The binder covers two neighbouring surfaces of an archaeal peptidyl-prolyl cis-trans isomerase: an exposed strand edge flanked by nonpolar side chains, and a pocket rich in aromatic residues. It is a 64-residue minibinder with three helices and one strand.

Target sequence: MAIKDGDTIKIDYTGTLDDGTVFDSSEDHGEPLEFTVGARQVIPGFEDAVRGMEVGEEKTFRIEASEAYGAHDPNLIQTFPRSALQSDTEIEVGMIIMLGTTDGQEMPAMITELTEETIIIDVNHPLAGQALTFSIKIIEA

Starting binder: NKYAKRFIESLKDGKKIKRVKVIPPGSEERKKLLKKLYREAPYPTGEEDDEEFYRAIYNEFKNQ

Modelled complex:
């Protein structure tokens, strides 16, 4: 029976970037990924790929950045005084910091540059600007 | 990402940073964070969905 909208399925997957890096896999989560096709629980390219597949079938497909996490947005890179980010923990370029504001906004940010007086952070999704390649296998449908 | 843009605008408006939790490269906390970010986004994103997602992530890590 071919997979169609409304079906809840389980899949094993491995996701890779163009440089060969495995960025995610169902093995790392310890269980197959379960989702309902057509319920917008995963990106559209993933749903498009599984439509018409059958249990036991395998497929490899590529999702362009514009249809994945989007282009990297340089407007989401911001410079701040280092004093604004007072912390007891030493910080370094490449660290992710979990920021909270006094009005309750929360965001992970990556530190991209540091000087004695300033810090530059990036709040883009870690995979922004990246095309994604998935290898999947349908386990249950 | 409208939530990320609004967050940046909030910081430019002088909103004070309430809390900072540092997540070093190679730590288990970083692996856990990235797994959530990779698996749960690309979600259908309305502005409310993004806020709820990031608030849940922040709450998970703020007390560790």

Every binding outcome here rests on predicted structures, so structures and outcomes alike are computed, not measured. All substitutions are in the binder, and each round builds on the current lead, the best design so far.

## Round 1

Q: What is the expected binding outcome of K21I?

A: Probably improved binding, and K21I is carried forward. Both residues pair backbones with target M98 and pack against it, while binder L33 now also reaches M98. Isoleucine, nonpolar and branched, plausibly suits a strand position beside methionine better than charged lysine does.

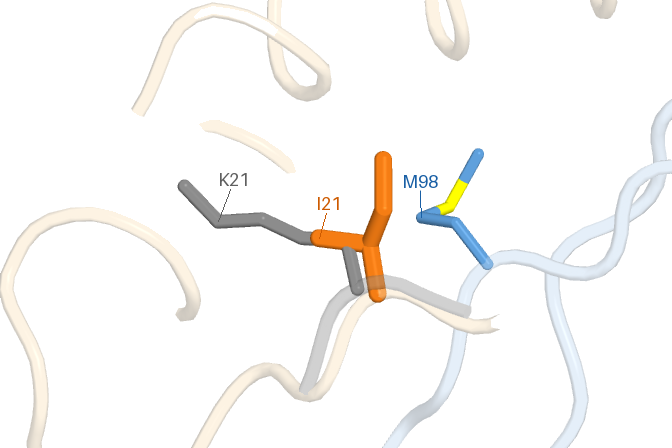
K21I beside target M98, with the old side chain gray, the new one orange and target residues blue. In every panel, a dashed line is a polar contact in that particular model; some don't hold up in repeat predictions, and the text doesn't count them.

## Round 2

Q: Is K18T predicted to weaken or strengthen association with the target?

A: Strengthen it, so K18T is kept. This strand position retains its backbone bond to target G100 and its packing against T102. Neighbouring binder R19 gains a hydrogen bond to the target T101 backbone and contact with E106. Threonine favors strands and may steady this segment.

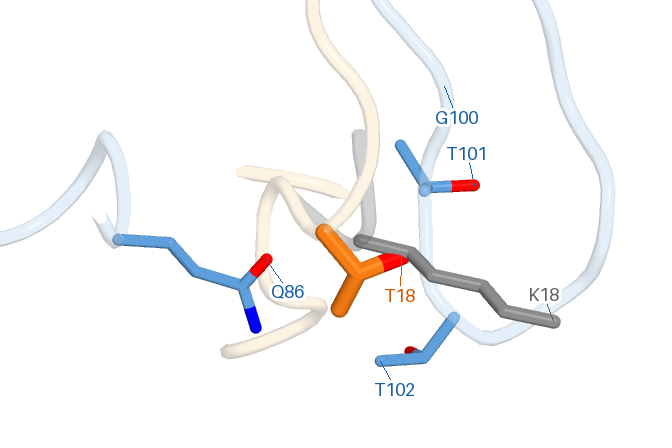
K18T with target G100, T101 and T102.

## Round 3

Q: Is I17W+I21R a stronger or weaker predicted binder than the current lead?

A: Much weaker. In the loop before the strand, tryptophan keeps target F80 and L99 but trades L85 for A84. Arginine keeps the backbone bond to target M98 but stops packing against it, and binder R19 loses several contacts. Either substitution could be responsible.

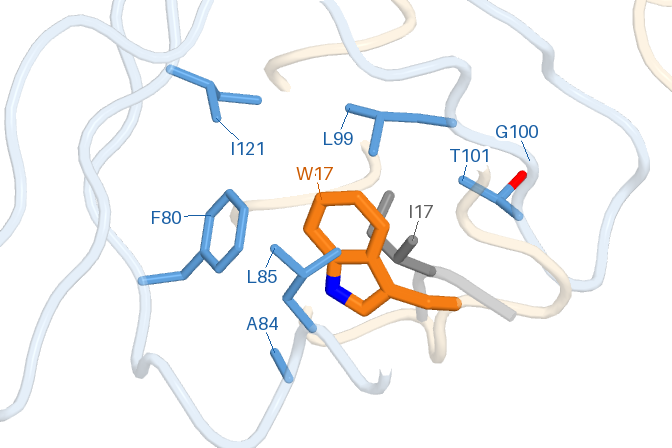
I17W among target F80, A84, L85 and L99.

## Round 4

Q: What is the expected binding outcome of R19Y+I23N?

A: Probably greatly diminished binding. Binder R19 bonds to the backbone of target G100 and T101 and forms a salt bridge with E106, while binder I23 pairs with target I96 and rests against I96 and M98. Both replacements only graze the target, suggesting that the strand pairing loosens.

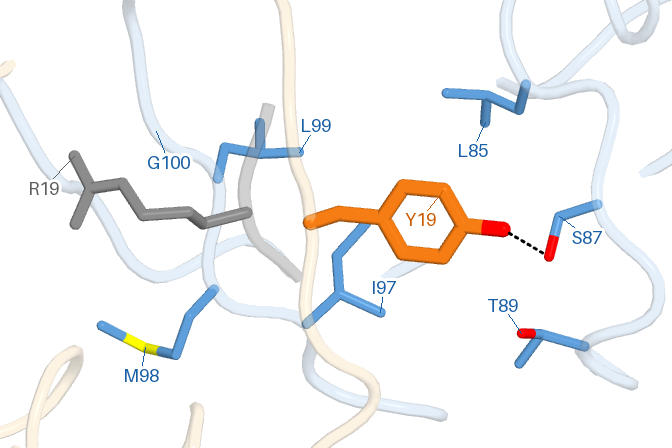
R19Y near target M98, L99 and G100.

## Round 5

Q: Is R19Y alone expected to weaken or strengthen the association?

A: Weaken it sharply. Even with binder I23 intact, tyrosine gives up arginine's hydrogen bonds and salt bridge and merely brushes target M98 and L99. R19Y thus suffices for a large loss, leaving the cost of I23N unknown.

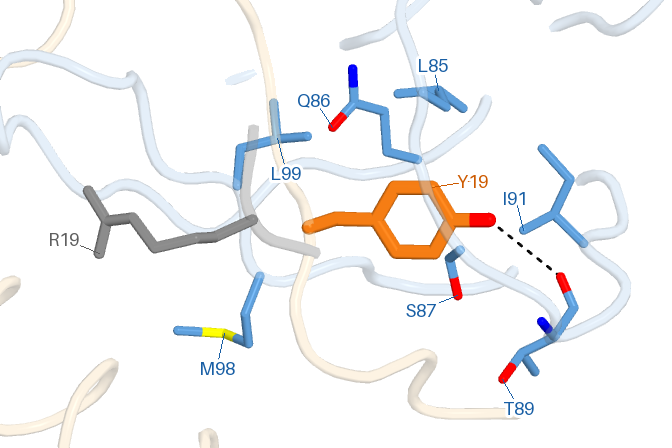
R19Y near target L85, M98 and L99.

## Round 6

Q: Is K16F a stronger or weaker predicted binder than the current lead?

A: Far weaker. This loop position keeps its backbone bond to target T102, so its own contacts do not explain the drop. Nearby, binder I17 and R19 stop packing against target F80 and E106 respectively, which may reflect a shifted loop.

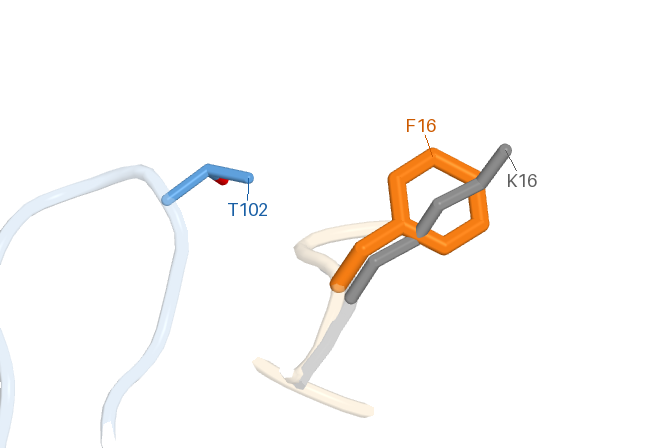
K16F beside target T102.

## Round 7

Q: What binding outcome is expected from I8Y+S10Y?

A: Probably much poorer binding. In the current lead's first helix, I8 touches target L76 and V123, and binder S10 hydrogen-bonds to target Q105. The variant cannot be placed reliably, so crowding by two large rings is only a possible explanation.

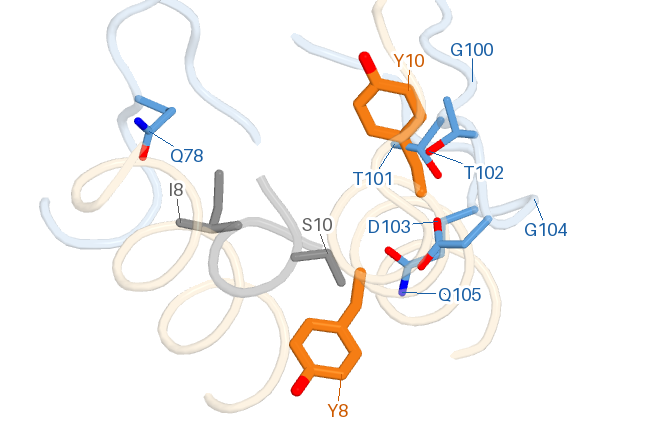
I8Y+S10Y laid onto the earlier design's pose, near target Q78 and Q105.

## Round 8

Q: Does F7G weaken or strengthen the modelled association?

A: It weakens it greatly. Binder F7 nestles among target L99, T101, Q105 and M107, whereas the variant has no dependable bound arrangement. Glycine removes the ring that fills this space and may also destabilize the first helix.

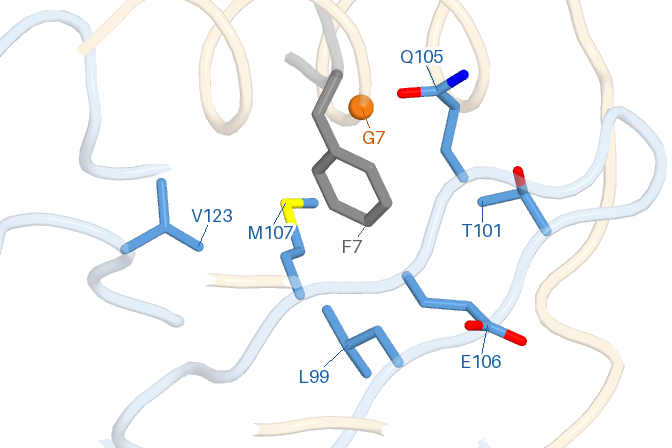
F7G with target L99, T101, Q105 and M107.

## Round 9

Q: Is I8M+L11Y expected to bind more strongly or more weakly than the current lead?

A: Far more weakly. Binder I8 meets target L76 and V123, and binder L11 meets target F80. The variant's placement is uncertain. This helix face may need compact nonpolar side chains, though neither substitution is tested alone.

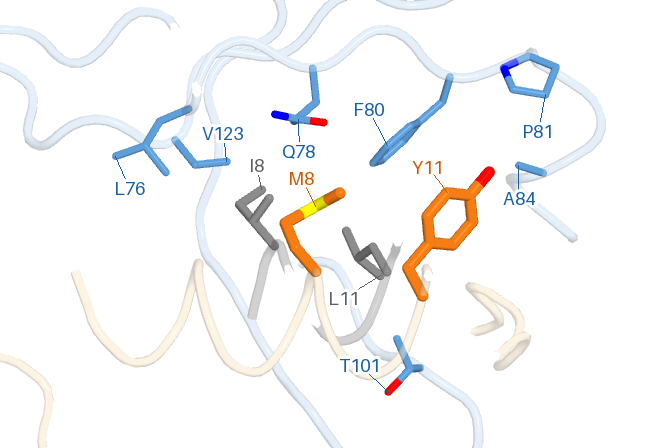
I8M+L11Y near target L76, F80 and V123.

## Round 10

Q: What is the expected binding outcome of V22F+P44V?

A: Probably improved binding, and both are carried forward. On the strand, phenylalanine keeps valine's contacts with target T89, M95 and I97 and adds S87 and I91. Binder loop position 44 makes no consistent contact before or after. Fuller packing by the ring is a plausible but unisolated cause.

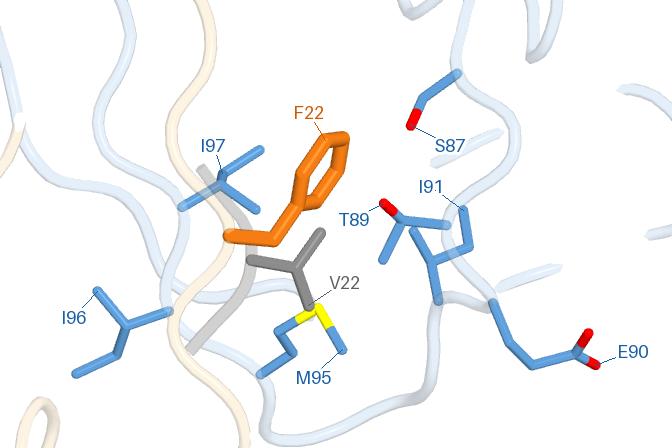
V22F among target S87, T89, I91, M95 and I97.

## Round 11

Q: Is R30Q+Y43L predicted to weaken or strengthen the association?

A: Strengthen it, and both join the current lead. In the second helix, glutamine preserves arginine's bond to the target G94 backbone and contact with I96. In the following loop, leucine keeps target L33 but releases V42. The gain may be indirect, since binder K35 acquires a salt bridge with target D28 and binder A41 packs against target Y69.

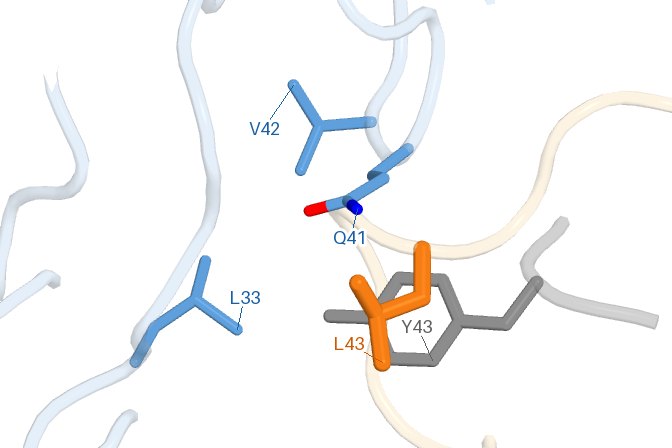
Y43L with target L33, Q41 and V42.

## Round 12

Q: Is I21K a stronger or weaker predicted binder than the current lead?

A: Much weaker. The restored lysine still pairs with and touches target M98, though elsewhere binder K15 loses its salt bridge to target D103. As in round 1, a nonpolar, strand-favoring side chain seems preferred even when the local contacts look alike.

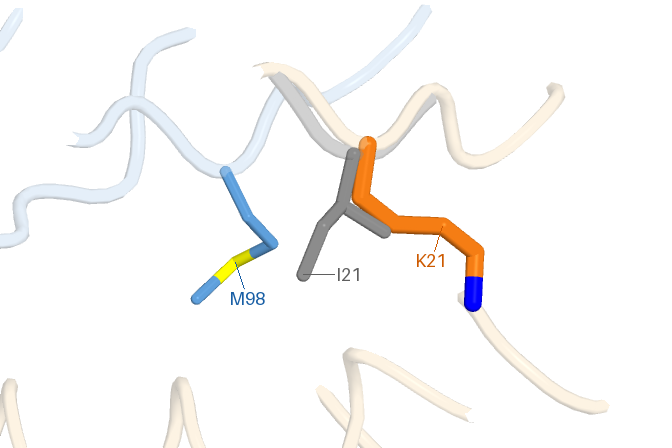
I21K beside target M98.

## Round 13

Q: What is the expected binding outcome of Y54E?

A: Probably severely diminished binding. From the third helix, tyrosine lies against target E106, M107 and P108, whereas glutamate makes no lasting contact. Lost packing likely matters, and repulsion from target E106 may add to it.

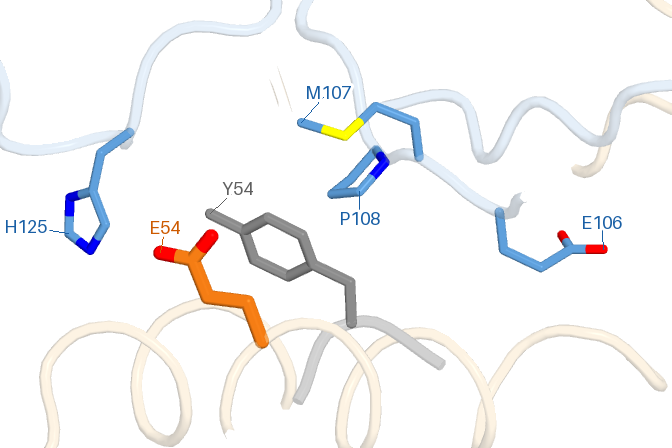
Y54E near target E106, M107 and P108.

## Round 14

Q: Does L34I+E40L weaken or strengthen the modelled association?

A: It weakens it. In the second helix, isoleucine keeps target I96 but loses P126. Binder loop position 40 leaves target H29 for the pocket of Y13, L33, I43, F46 and F134, while binder A41 loses target F23 and D24. The new nonpolar contacts may come at the expense of the loop's existing fit.

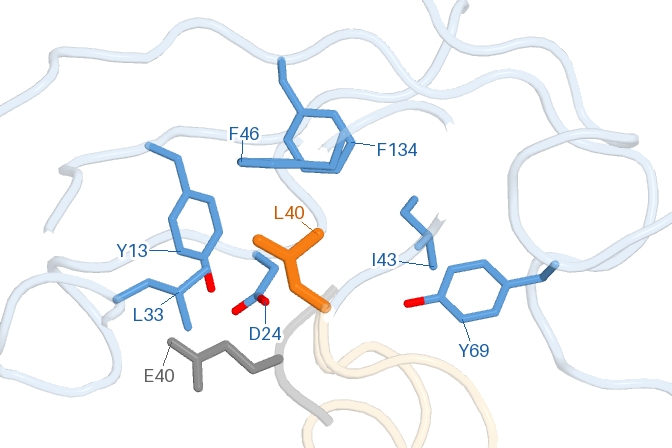
E40L among target Y13, L33, I43, F46 and F134.

## Round 15

Q: Is T18I+I21N a stronger or weaker predicted binder than the current lead?

A: Far weaker. Both strand positions keep their backbone bonds, and isoleucine adds contact with target T101. However, asparagine does not pack against target M98, and binder R19 loses its bond to target T101. This fits a nonpolar preference at position 21, though T18I may contribute.

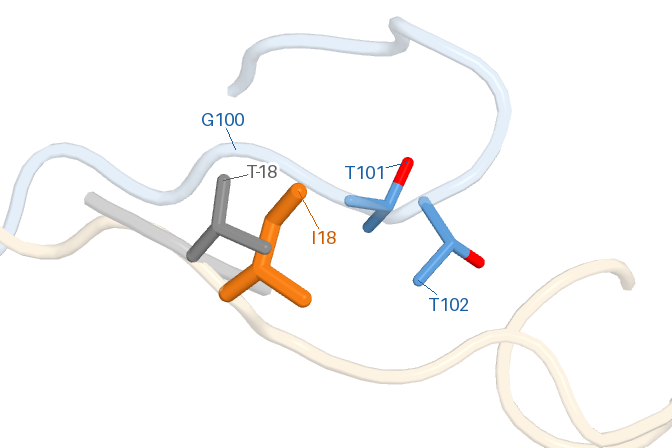
T18I with target G100, T101 and T102.

## Round 16

Q: What binding outcome is expected from L43Y+Y58F?

A: Probably diminished binding. The loop tyrosine regains target V42 and bonds to the E34 backbone. In the third helix, phenylalanine keeps target M98 and E106 and adds L99 and G100. Binder V20 and A41 lose some packing, but the contacts do not clearly explain the decline.

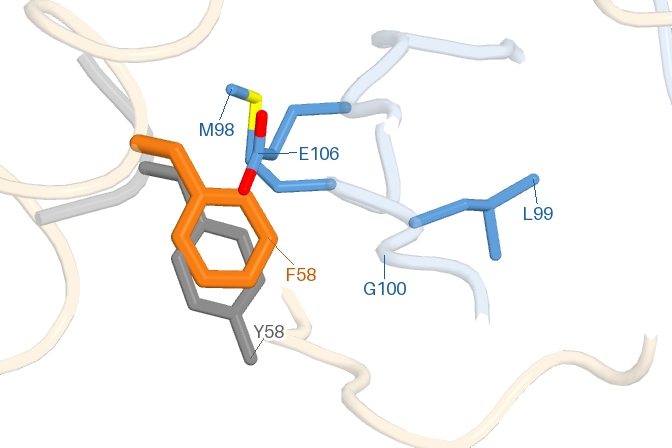
Y58F with target M98, L99, G100 and E106.

## Round 17

Q: Is Q30I+P42W predicted to weaken or strengthen the association?

A: Weaken it. Isoleucine still touches target I96 but cannot make glutamine's hydrogen bond to G94. Tryptophan keeps proline's pocket contacts and adds others, including a bond to target D24, while binder K35 loses its salt bridge. The lost polar links may outweigh the extra packing.

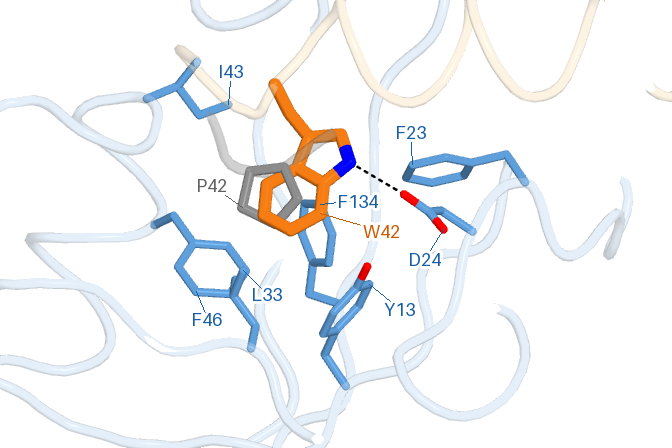
P42W among target Y13, D24, I43, F46 and F134.

## Round 18

Q: Is P24L expected to bind more strongly or more weakly than the current lead?

A: Much more weakly. Proline only skims target M95, and leucine only skims E92 and M95, so contacts offer little explanation. Proline's rigidity may shape the loop leaving the binder's strand.

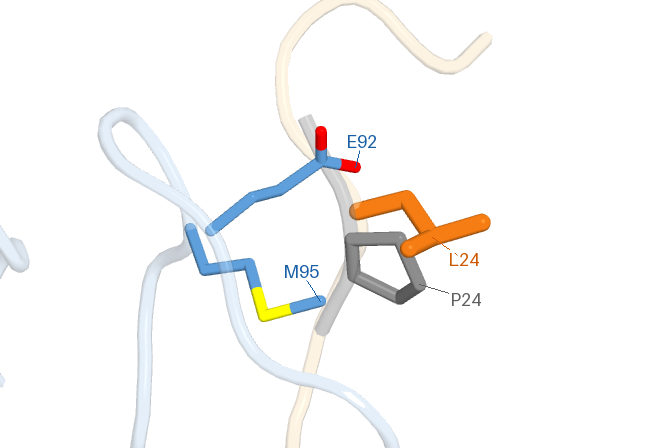
P24L near target E92 and M95.

## What this target wants

The best design comes from round 11 and carries K18T+K21I+V22F+R30Q+Y43L+P44V. It is predicted to bind far better than the starting binder, with a confidently modelled interface.

Final binder: NKYAKRFIESLKDGKKITRVIFIPPGSEEQKKLLKKLYREAPLVTGEEDDEEFYRAIYNEFKNQ

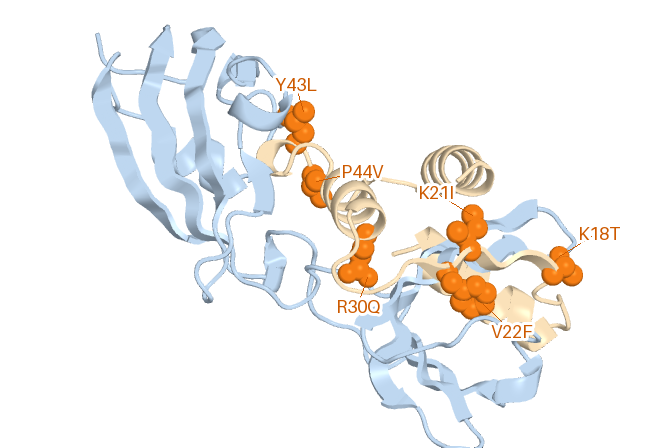
The whole final complex, with the target pale blue, the binder pale orange and side chains that differ from the start as orange spheres.

The predictions favor a binder strand paired with target I96, M98 and G100. That strand does best with threonine at 18, arginine at 19 to reach target E106, and isoleucine at 21 against target M98. Phenylalanine at 22, hydrogen-bonding glutamine at 30, leucine at 43 and valine at 44 are also favored, though only as members of pairs.

Around the strand, the predictions favor aromatic rings at binder positions 7 and 54, both against target M107, and keeping nonpolar I8 and L11 on the first helix. Compact binder A41 and P42 occupy the aromatic pocket.

They disfavor removing those rings, placing tyrosine at 19 or a charged or polar residue at 21, and putting large nonpolar residues at loop positions 16 and 24. Paired substitutions that enlarge the first helix's face or push more bulk into the pocket also fare worse, so added contacts are best judged against those they displace.